# Substitutions in a minibinder against dihydrofolate reductase

The target is a Bacteroidota dihydrofolate reductase, the enzyme that reduces dihydrofolate to tetrahydrofolate.

Target sequence: MPTPKVFLYISMSLDGFIATEDDDLSWLDAMMVEGEDYNYGEIMARTGSYVVGRKTYDKVVEMVGEFPQRKNFPCYVITRQKLPNEDNLTFHGGDVEALVNRLKKEGRGDIYCDGGSQVVKLFMEADLIDEYIISIVPALLGSGKRLFSGGATPGSIRLIKQEHFKSGLVQLRYKRLKKEL

The site spans helices and loops. It combines hydrophobic target residues, including Leu25, Leu28, Met32, Tyr40, Met44, Met63 and Val64, with acidic ones such as Asp22, Asp29, Glu34 and Asp37. The binder has 92 residues and meets the site mainly through helix 1, with support from helices 2 and 3.

Starting binder: LSAAQRRRKGEVFREVIFLALYVYNLANLALYQAPKGDVEKRAKLEEAKRELRRLRRRAKAEQATDGDDSELLRIFAEVQEVHRQVRALMDQ

A model of the two together, with the target as the first chain:
Amino acid sequence: MPTPKVFLYISMSLDGFIATEDDDLSWLDAMMVEGEDYNYGEIMARTGSYVVGRKTYDKVVEMVGEFPQRKNFPCYVITRQKLPNEDNLTFHGGDVEALVNRLKKEGRGDIYCDGGSQVVKLFMEADLIDEYIISIVPALLGSGKRLFSGGATPGSIRLIKQEHFKSGLVQLRYKRLKKEL
Amino acid sequence: LSAAQRRRKGEVFREVIFLALYVYNLANLALYQAPKGDVEKRAKLEEAKRELRRLRRRAKAEQATDGDDSELLRIFAEVQEVHRQVRALMDQ
Repeated sequence: MPTPKVFLYISMSLDGFIATEDDDLSWLDAMMVEGEDYNYGEIMARTGSYVVGRKTYDKVVEMVGEFPQRKNFPCYVITRQKLPNEDNLTFHGGDVEALVNRLKKEGRGDIYCDGGSQVVKLFMEADLIDEYIISIVPALLGSGKRLFSGGATPGSIRLIKQEHFKSGLVQLRYKRLKKEL
Repeated sequence: LSAAQRRRKGEVFREVIFLALYVYNLANLALYQAPKGDVEKRAKLEEAKRELRRLRRRAKAEQATDGDDSELLRIFAEVQEVHRQVRALMDQ
């Protein structure tokens, strides 16, 4: 069985932002185009575990009244607060490398790193991301929360696939080239 | 409208958009999981996606007005109803 891969699947503006400072996502709503799912179904099908930041978790619970992603796969919320775990929902401290190593041993499928920006930063600082699946939205935000804010381990990536959609969205898939241990 | 009222309207707008995007992605997942031969379920999911696109347009138009947040709260409730419909289809 192949070792699970860690992947980042996320949208950003052409100028590199994933959200405004007040988490306004209206720049993404134009991507709601008939017939386009931007490979979301494929992404969900490969996912064996899901890693997300505390702020995004809190927002989903506030809006929806629950965290329904835990019905699809085991979910891990990155937070330093000690919170009681729930069925398929684990609150994990900031040691993302330890978490990823454990999830890879469990072998449930690939590890979906959802974000937000701080979780992405933690994963990149520890050089944990094997695949970058980046959707570039045809928008300029000018300011906001950057997808890439420094601290990444330097290295090479190789283009696996590019695809454009009638909405003007371009999706790029890169594989991280890492040294063997 | 007061500055506080404008801030509150902006907050409600962002919540409408967040939930609409969330439910739209959930509908896309449901379509991926649904058998291709289940024509009725797939049609209902596509209808839900069309309704979300309409609700998003209404929300953007309302945000551009000088009105208070009452219409946005109504649109939010309509997005919540689409969410319930999509979840019900997923549970079939």

All structures and binding changes here are computational predictions, not experimental observations. Each round makes substitutions in the running best, which is initially the starting binder.

1. Is Tyr24Gln+Arg56Ala predicted to make the binder stick better? Yes, predicted binding improves. On helix 1, Gln24 keeps the tyrosine's contact with target Met32 but loses its hydrogen bond to the backbone of target Val33. On helix 2, Ala56 only grazes target Asp29, where the arginine rested. Gains elsewhere may outweigh these losses: binder Arg50 forms a salt bridge with target Glu34, and binder Leu19 meets target Met63. Both substitutions are carried forward.

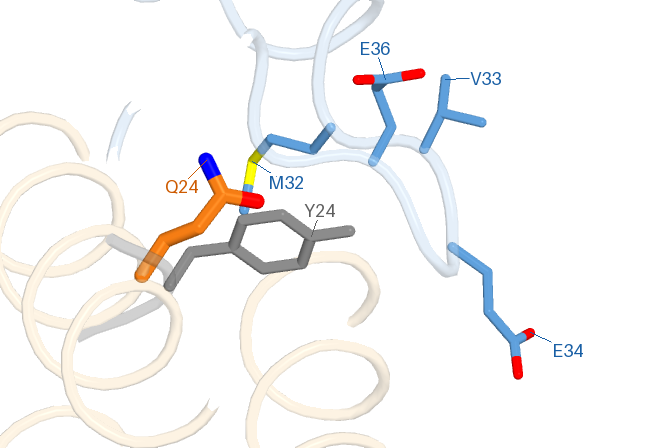
Tyr24Gln beside target Met32, Val33 and Glu34, with the old side chain gray, the new one orange and target residues blue. These views use one predicted model apiece and draw its polar contacts as dashes; the text counts only contacts that most of the models share.

2. Is Arg53Asn+Lys60Gly a gain, a loss or a wash? A predicted loss. Helix 2 gives up the salt bridges from Arg53 to target Glu34 and from Lys60 to target Asp29. Asn53 hydrogen-bonds to the backbone of target Met32, while Gly60 makes no lasting contact. Removing positive charge beside these acids probably hurts, and glycine may also loosen the helix. The running best stands.

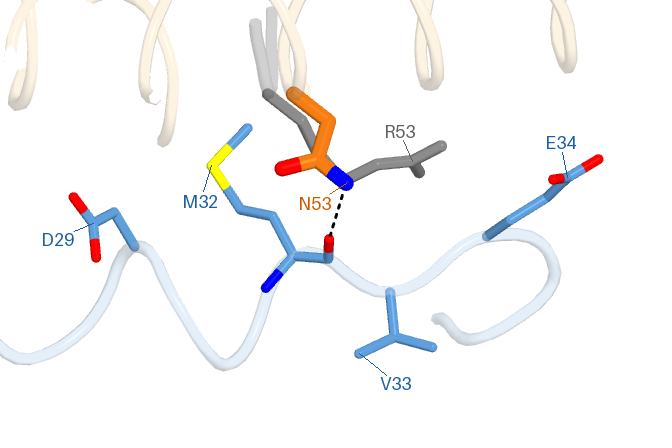
Arg53Asn with target Asp29, Met32, Val33 and Glu34.

3. Does the Glu15Arg+Lys60Ala variant bind more tightly than the running best? No, it is modelled to bind less tightly. Arg15 on helix 1 replaces a repulsion from target Glu62 with a hydrogen bond to that residue's backbone, which looks helpful. However, Ala60 cannot pair with target Asp29, and binder Leu19 and Phe76 lose touch with target Met63. Those costs seem to dominate, and neither substitution is kept.

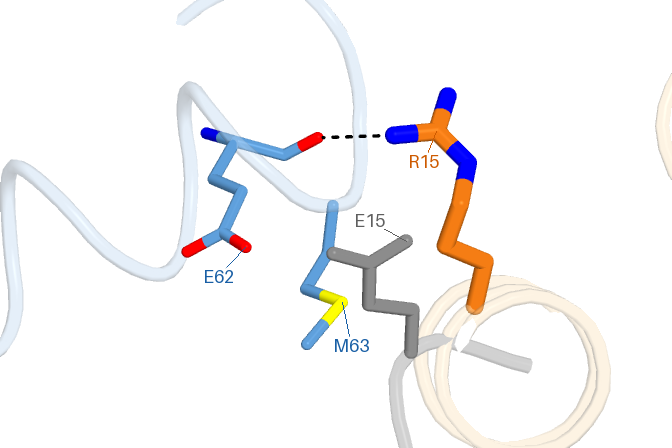
Glu15Arg with target Glu62 and Met63.

4. Is Asn25Asp+Glu46His worse at binding than the running best? No, their predicted binding is comparable. Asp25 on helix 1 lies against target Tyr40, as the similarly shaped asparagine does. His46 on helix 2 removes a negative charge near target Glu34 but finds no stable partner. The effects may be small or may cancel, and the running best is unchanged.

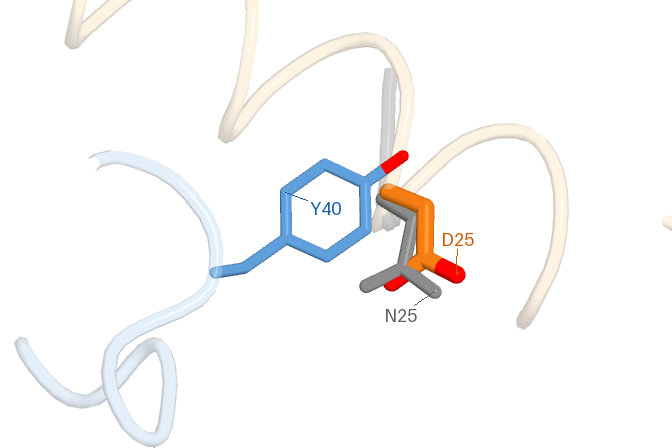
Asn25Asp beside target Tyr40.

5. How does Glu15Met+Leu21Tyr affect binding? Unfavourably: computed binding suffers. Met15 still touches target Met63 and sheds the repulsion from target Glu62. In the middle of helix 1, Leu21 nestles among target Leu25, Leu28 and Met32. Tyrosine loses the first of these, although it hydrogen-bonds to the target backbone at Leu28 and Asp29. A larger, polar-tipped ring may fit this hydrophobic patch poorly. The pair is dropped.

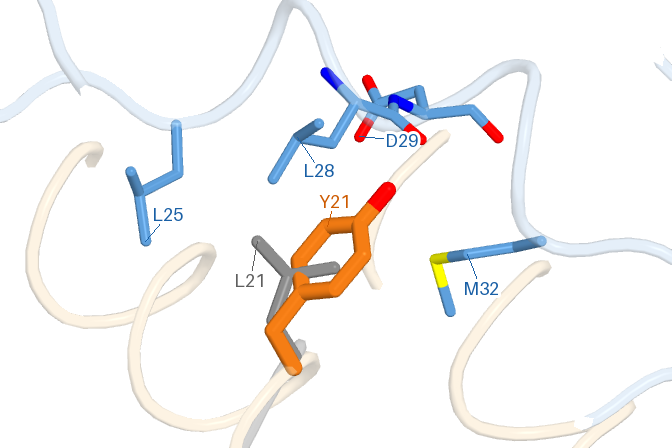
Leu21Tyr with target Leu25, Leu28, Asp29 and Met32.

6. Would Leu21Tyr+Lys60Arg strengthen the binder's grip? No, the predicted grip is far weaker. Arg60 preserves the salt bridge to target Asp29 and adds a hydrogen bond to the backbone of target Ser26. Tyr21, however, loses target Leu25 and Met32 and touches only target Leu28. Together with round 5, this casts suspicion on the tyrosine, though it is never tested alone. The running best stays.

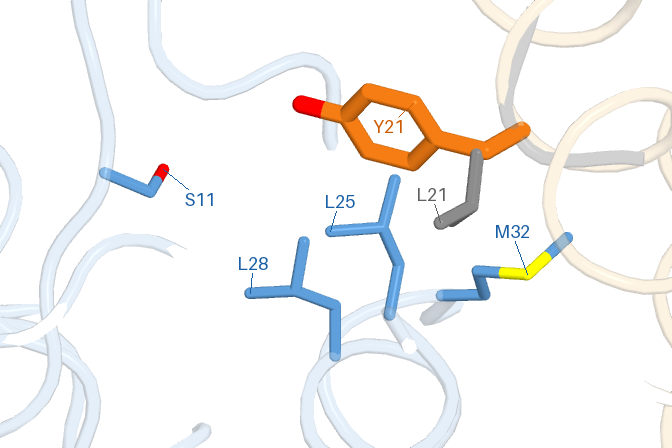
Leu21Tyr with target Ser11, Leu25, Leu28 and Met32.

7. Does Lys60Tyr+His83Arg help the binder stick? No, it makes predicted binding worse. Arg83 on helix 3 leans on target Val64 as the histidine does, but Tyr60 offers nothing in place of the salt bridge to target Asp29. Binder Arg87 also loses its bridge to target Glu66. The lost charge pairs are a plausible cause, and the variant is set aside.

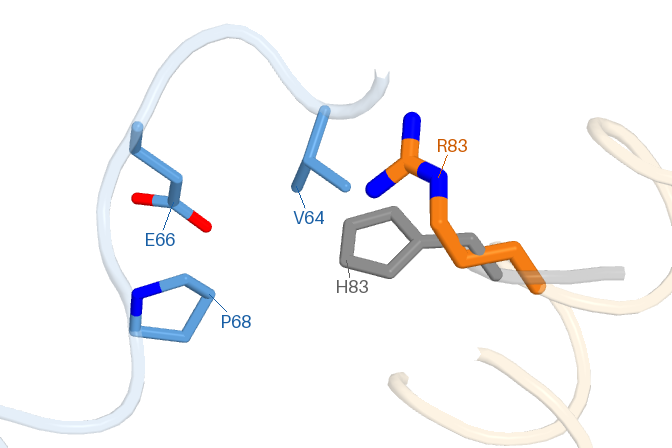
His83Arg with target Val64, Glu66 and Pro68.

8. Gain, loss or wash for Gln24Asp+Phe76Leu? A wash, by prediction. Asp24 maintains contact with target Met32, while the smaller Leu76 on helix 3 only brushes target Met63. Among other shifts, binder Tyr22 trades target Val60 and Pro68 for Val64, and binder Glu46 hydrogen-bonds to the backbone of target Gly35. Either the phenylalanine contributes little or the other changes compensate. Neither substitution is carried forward.

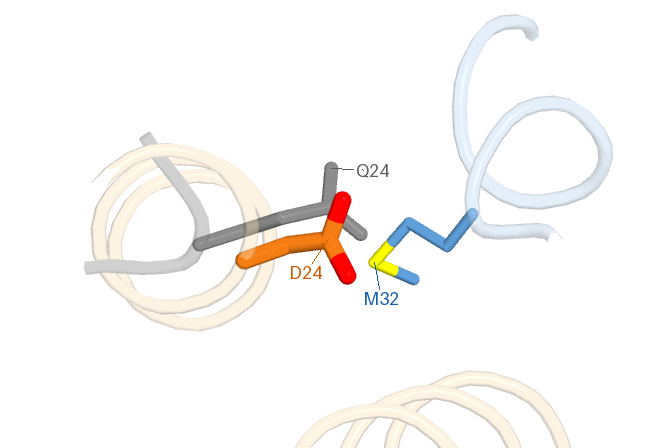
Gln24Asp beside target Met32.

9. Does Asn28Arg+Lys49His give tighter binding than the running best? No, binding is expected to be looser. Arg28 on helix 1 retains contact with target Asp37 and Tyr40 and adds a hydrogen bond to the backbone of target Glu36. Position 49 on helix 2 hardly reaches the target with either side chain. These contacts do not explain the decline, and the running best holds.

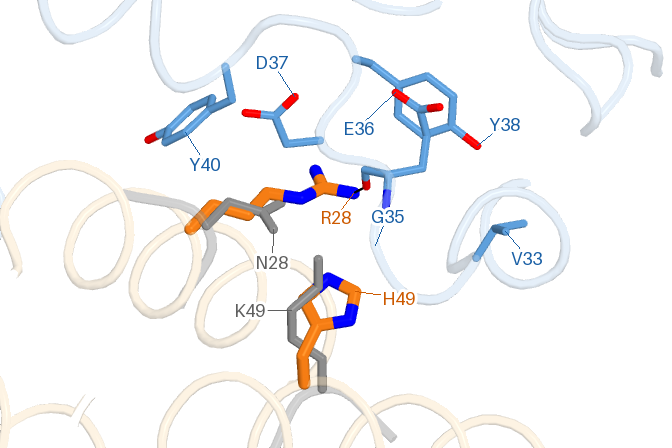
Asn28Arg+Lys49His with target Val33, Glu36, Asp37 and Tyr40.

10. Is the Tyr22Thr+Asn28Lys variant a poorer binder than the running best? Yes, it is predicted to be poorer. Tyr22 on helix 1 reaches target Val60 and Pro68 and hydrogen-bonds to target Gln69, whereas the short threonine meets only target Val64. Lys28 keeps the asparagine's partners, but binder Asn25 parts from target Tyr40. Losing the ring may matter, as may a long cation at position 28, given round 9. Both substitutions are discarded.

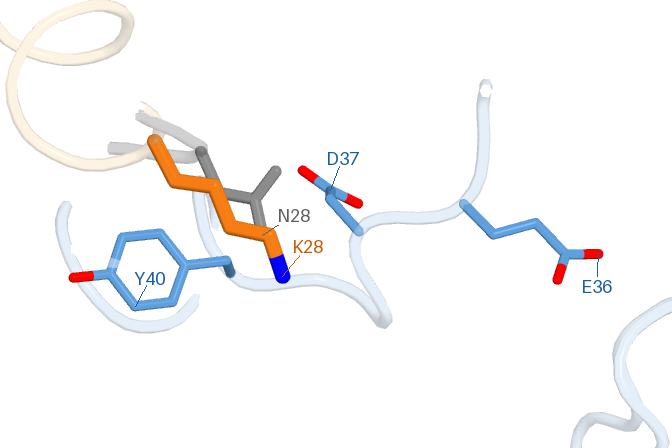
Asn28Lys with target Glu36, Asp37 and Tyr40.

11. What is the effect of Leu29Phe+Met90Gln on binding? Favourable: modelled binding improves. Leu29 on helix 1 touches target Met44 and Asn72, and phenylalanine extends that contact to target Tyr40, Ala45 and Phe73. On helix 3, Met90 has no regular partner, and Gln90 merely skims target Asn72. A broad ring filling a largely hydrophobic, partly aromatic patch is a plausible explanation, although the two substitutions are not separated. This variant becomes the running best.

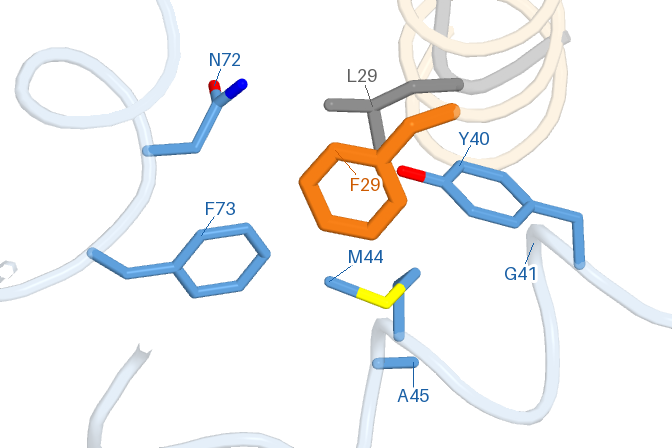
Leu29Phe with target Tyr40, Met44, Ala45, Asn72 and Phe73.

12. Would Arg53Ile+His83Val tighten the binder's hold? No, computed binding stays roughly where it was. Ile53 gives up the salt bridge to target Glu34 but lies along the target loop from Met32 to Glu34. Val83 keeps target Val64 and loses target Pro68. New packing may offset the missing charge, especially as binder Glu46 no longer sits close to target Glu34. The running best is retained.

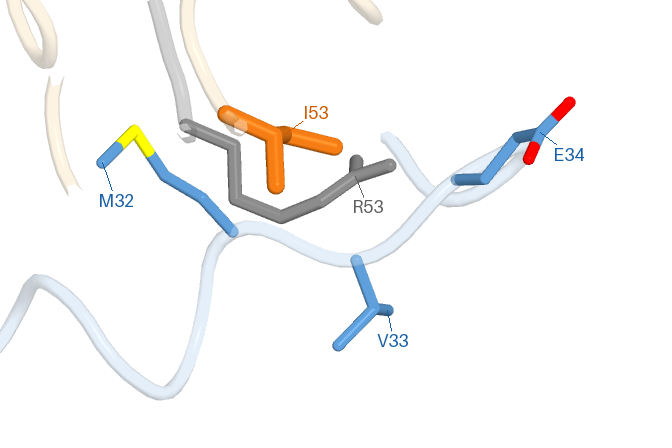
Arg53Ile with target Met32, Val33 and Glu34.

13. Does the binder stick better with Asn25Trp+Leu26Trp? No, predicted binding worsens. On helix 1, Trp25 still meets only target Tyr40, while Trp26 keeps target Pro68 and adds target Gln69. Nearby, binder Phe29 loses target Ala45 and Phe73, and binder Leu19 loses target Val64. The bulky rings may prop their neighbours away from the surface. They are not kept.

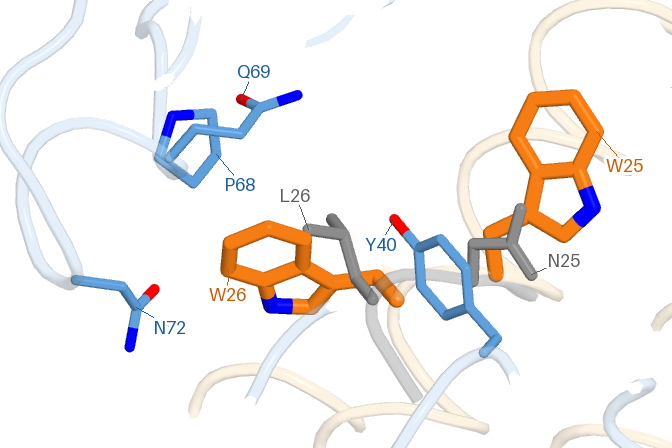
Asn25Trp+Leu26Trp with target Tyr40, Pro68, Gln69 and Asn72.

14. Does Glu15Tyr+Gln24Glu come out as a gain, a loss or a wash? A predicted wash. Tyr15 stays on target Met63 and adds packing and a hydrogen bond with target Glu62, while Glu24 keeps the glutamine's contact with target Met32. The new bond may be worth little in competition with water, or an added charge at position 24 may offset it. The running best remains.

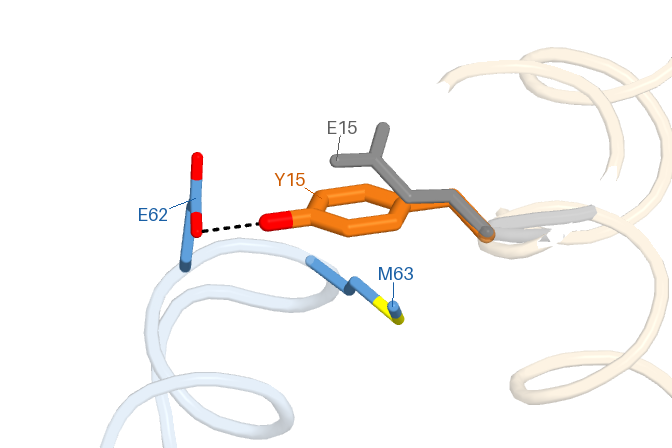
Glu15Tyr with target Glu62 and Met63.

15. Does the Phe13Tyr+Leu26Pro variant bind more tightly than the running best? No, it is predicted to bind far less tightly. In the running best, Phe13 rests on target Ser26 and Leu26 on target Pro68. The variant cannot be placed reliably on the target, so its contacts are unknown. Proline lacks the backbone hydrogen that a helix needs and may distort helix 1, though a cost from Tyr13 cannot be excluded. Neither substitution is adopted.

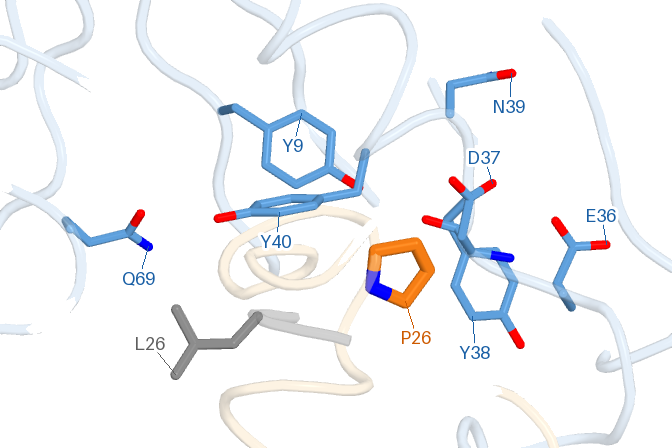
Leu26Pro, overlaid on the earlier design's pose, with target Asp37, Tyr40 and Gln69.

The best design overall comes from round 11 and carries Tyr24Gln+Leu29Phe+Arg56Ala+Met90Gln. Its interface is modelled with confidence, and its predicted binding is far better than that of the starting binder.

Final binder: LSAAQRRRKGEVFREVIFLALYVQNLANFALYQAPKGDVEKRAKLEEAKRELRRLARRAKAEQATDGDDSELLRIFAEVQEVHRQVRALQDQ

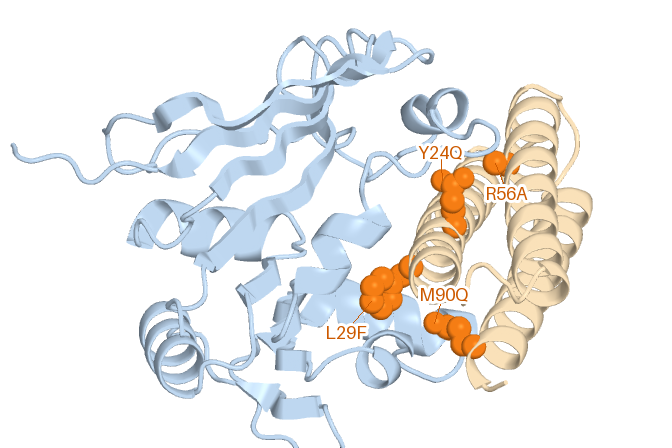
The final complex, with the target pale blue, the binder pale orange and side chains that differ from the start as orange spheres.

The predictions favour an unbroken helix 1 with hydrophobic side chains sized to the target's patches. Binder Phe18 and Leu19 cover target Met63, binder Leu21 fits among target Leu25, Leu28 and Met32, and binder Tyr22 reaches target Val60 and Pro68. An aromatic ring at binder position 29 spans the patch around target Tyr40, Met44 and Phe73.

Around this core, the favoured design sets positive charges against the target's acids: binder Arg14 with target Asp22, binder Arg50 and Arg53 with target Glu34, binder Lys60 with target Asp29, and binder Arg87 with target Glu66. Every variant that replaces Lys60 fares worse, whereas position 53 can accept isoleucine. Binder position 24 accommodates glutamine or an acid against target Met32, and alanine suffices at 56.

Because the substitutions come in pairs, individual blame remains an inference. With that caution, the predictions argue against tyrosine at binder position 21, a short side chain at 22, paired tryptophans at 25 and 26, long cations at 28 and proline within helix 1. They also give little reason to trade hydrophobic packing or a salt bridge for an extra hydrogen bond.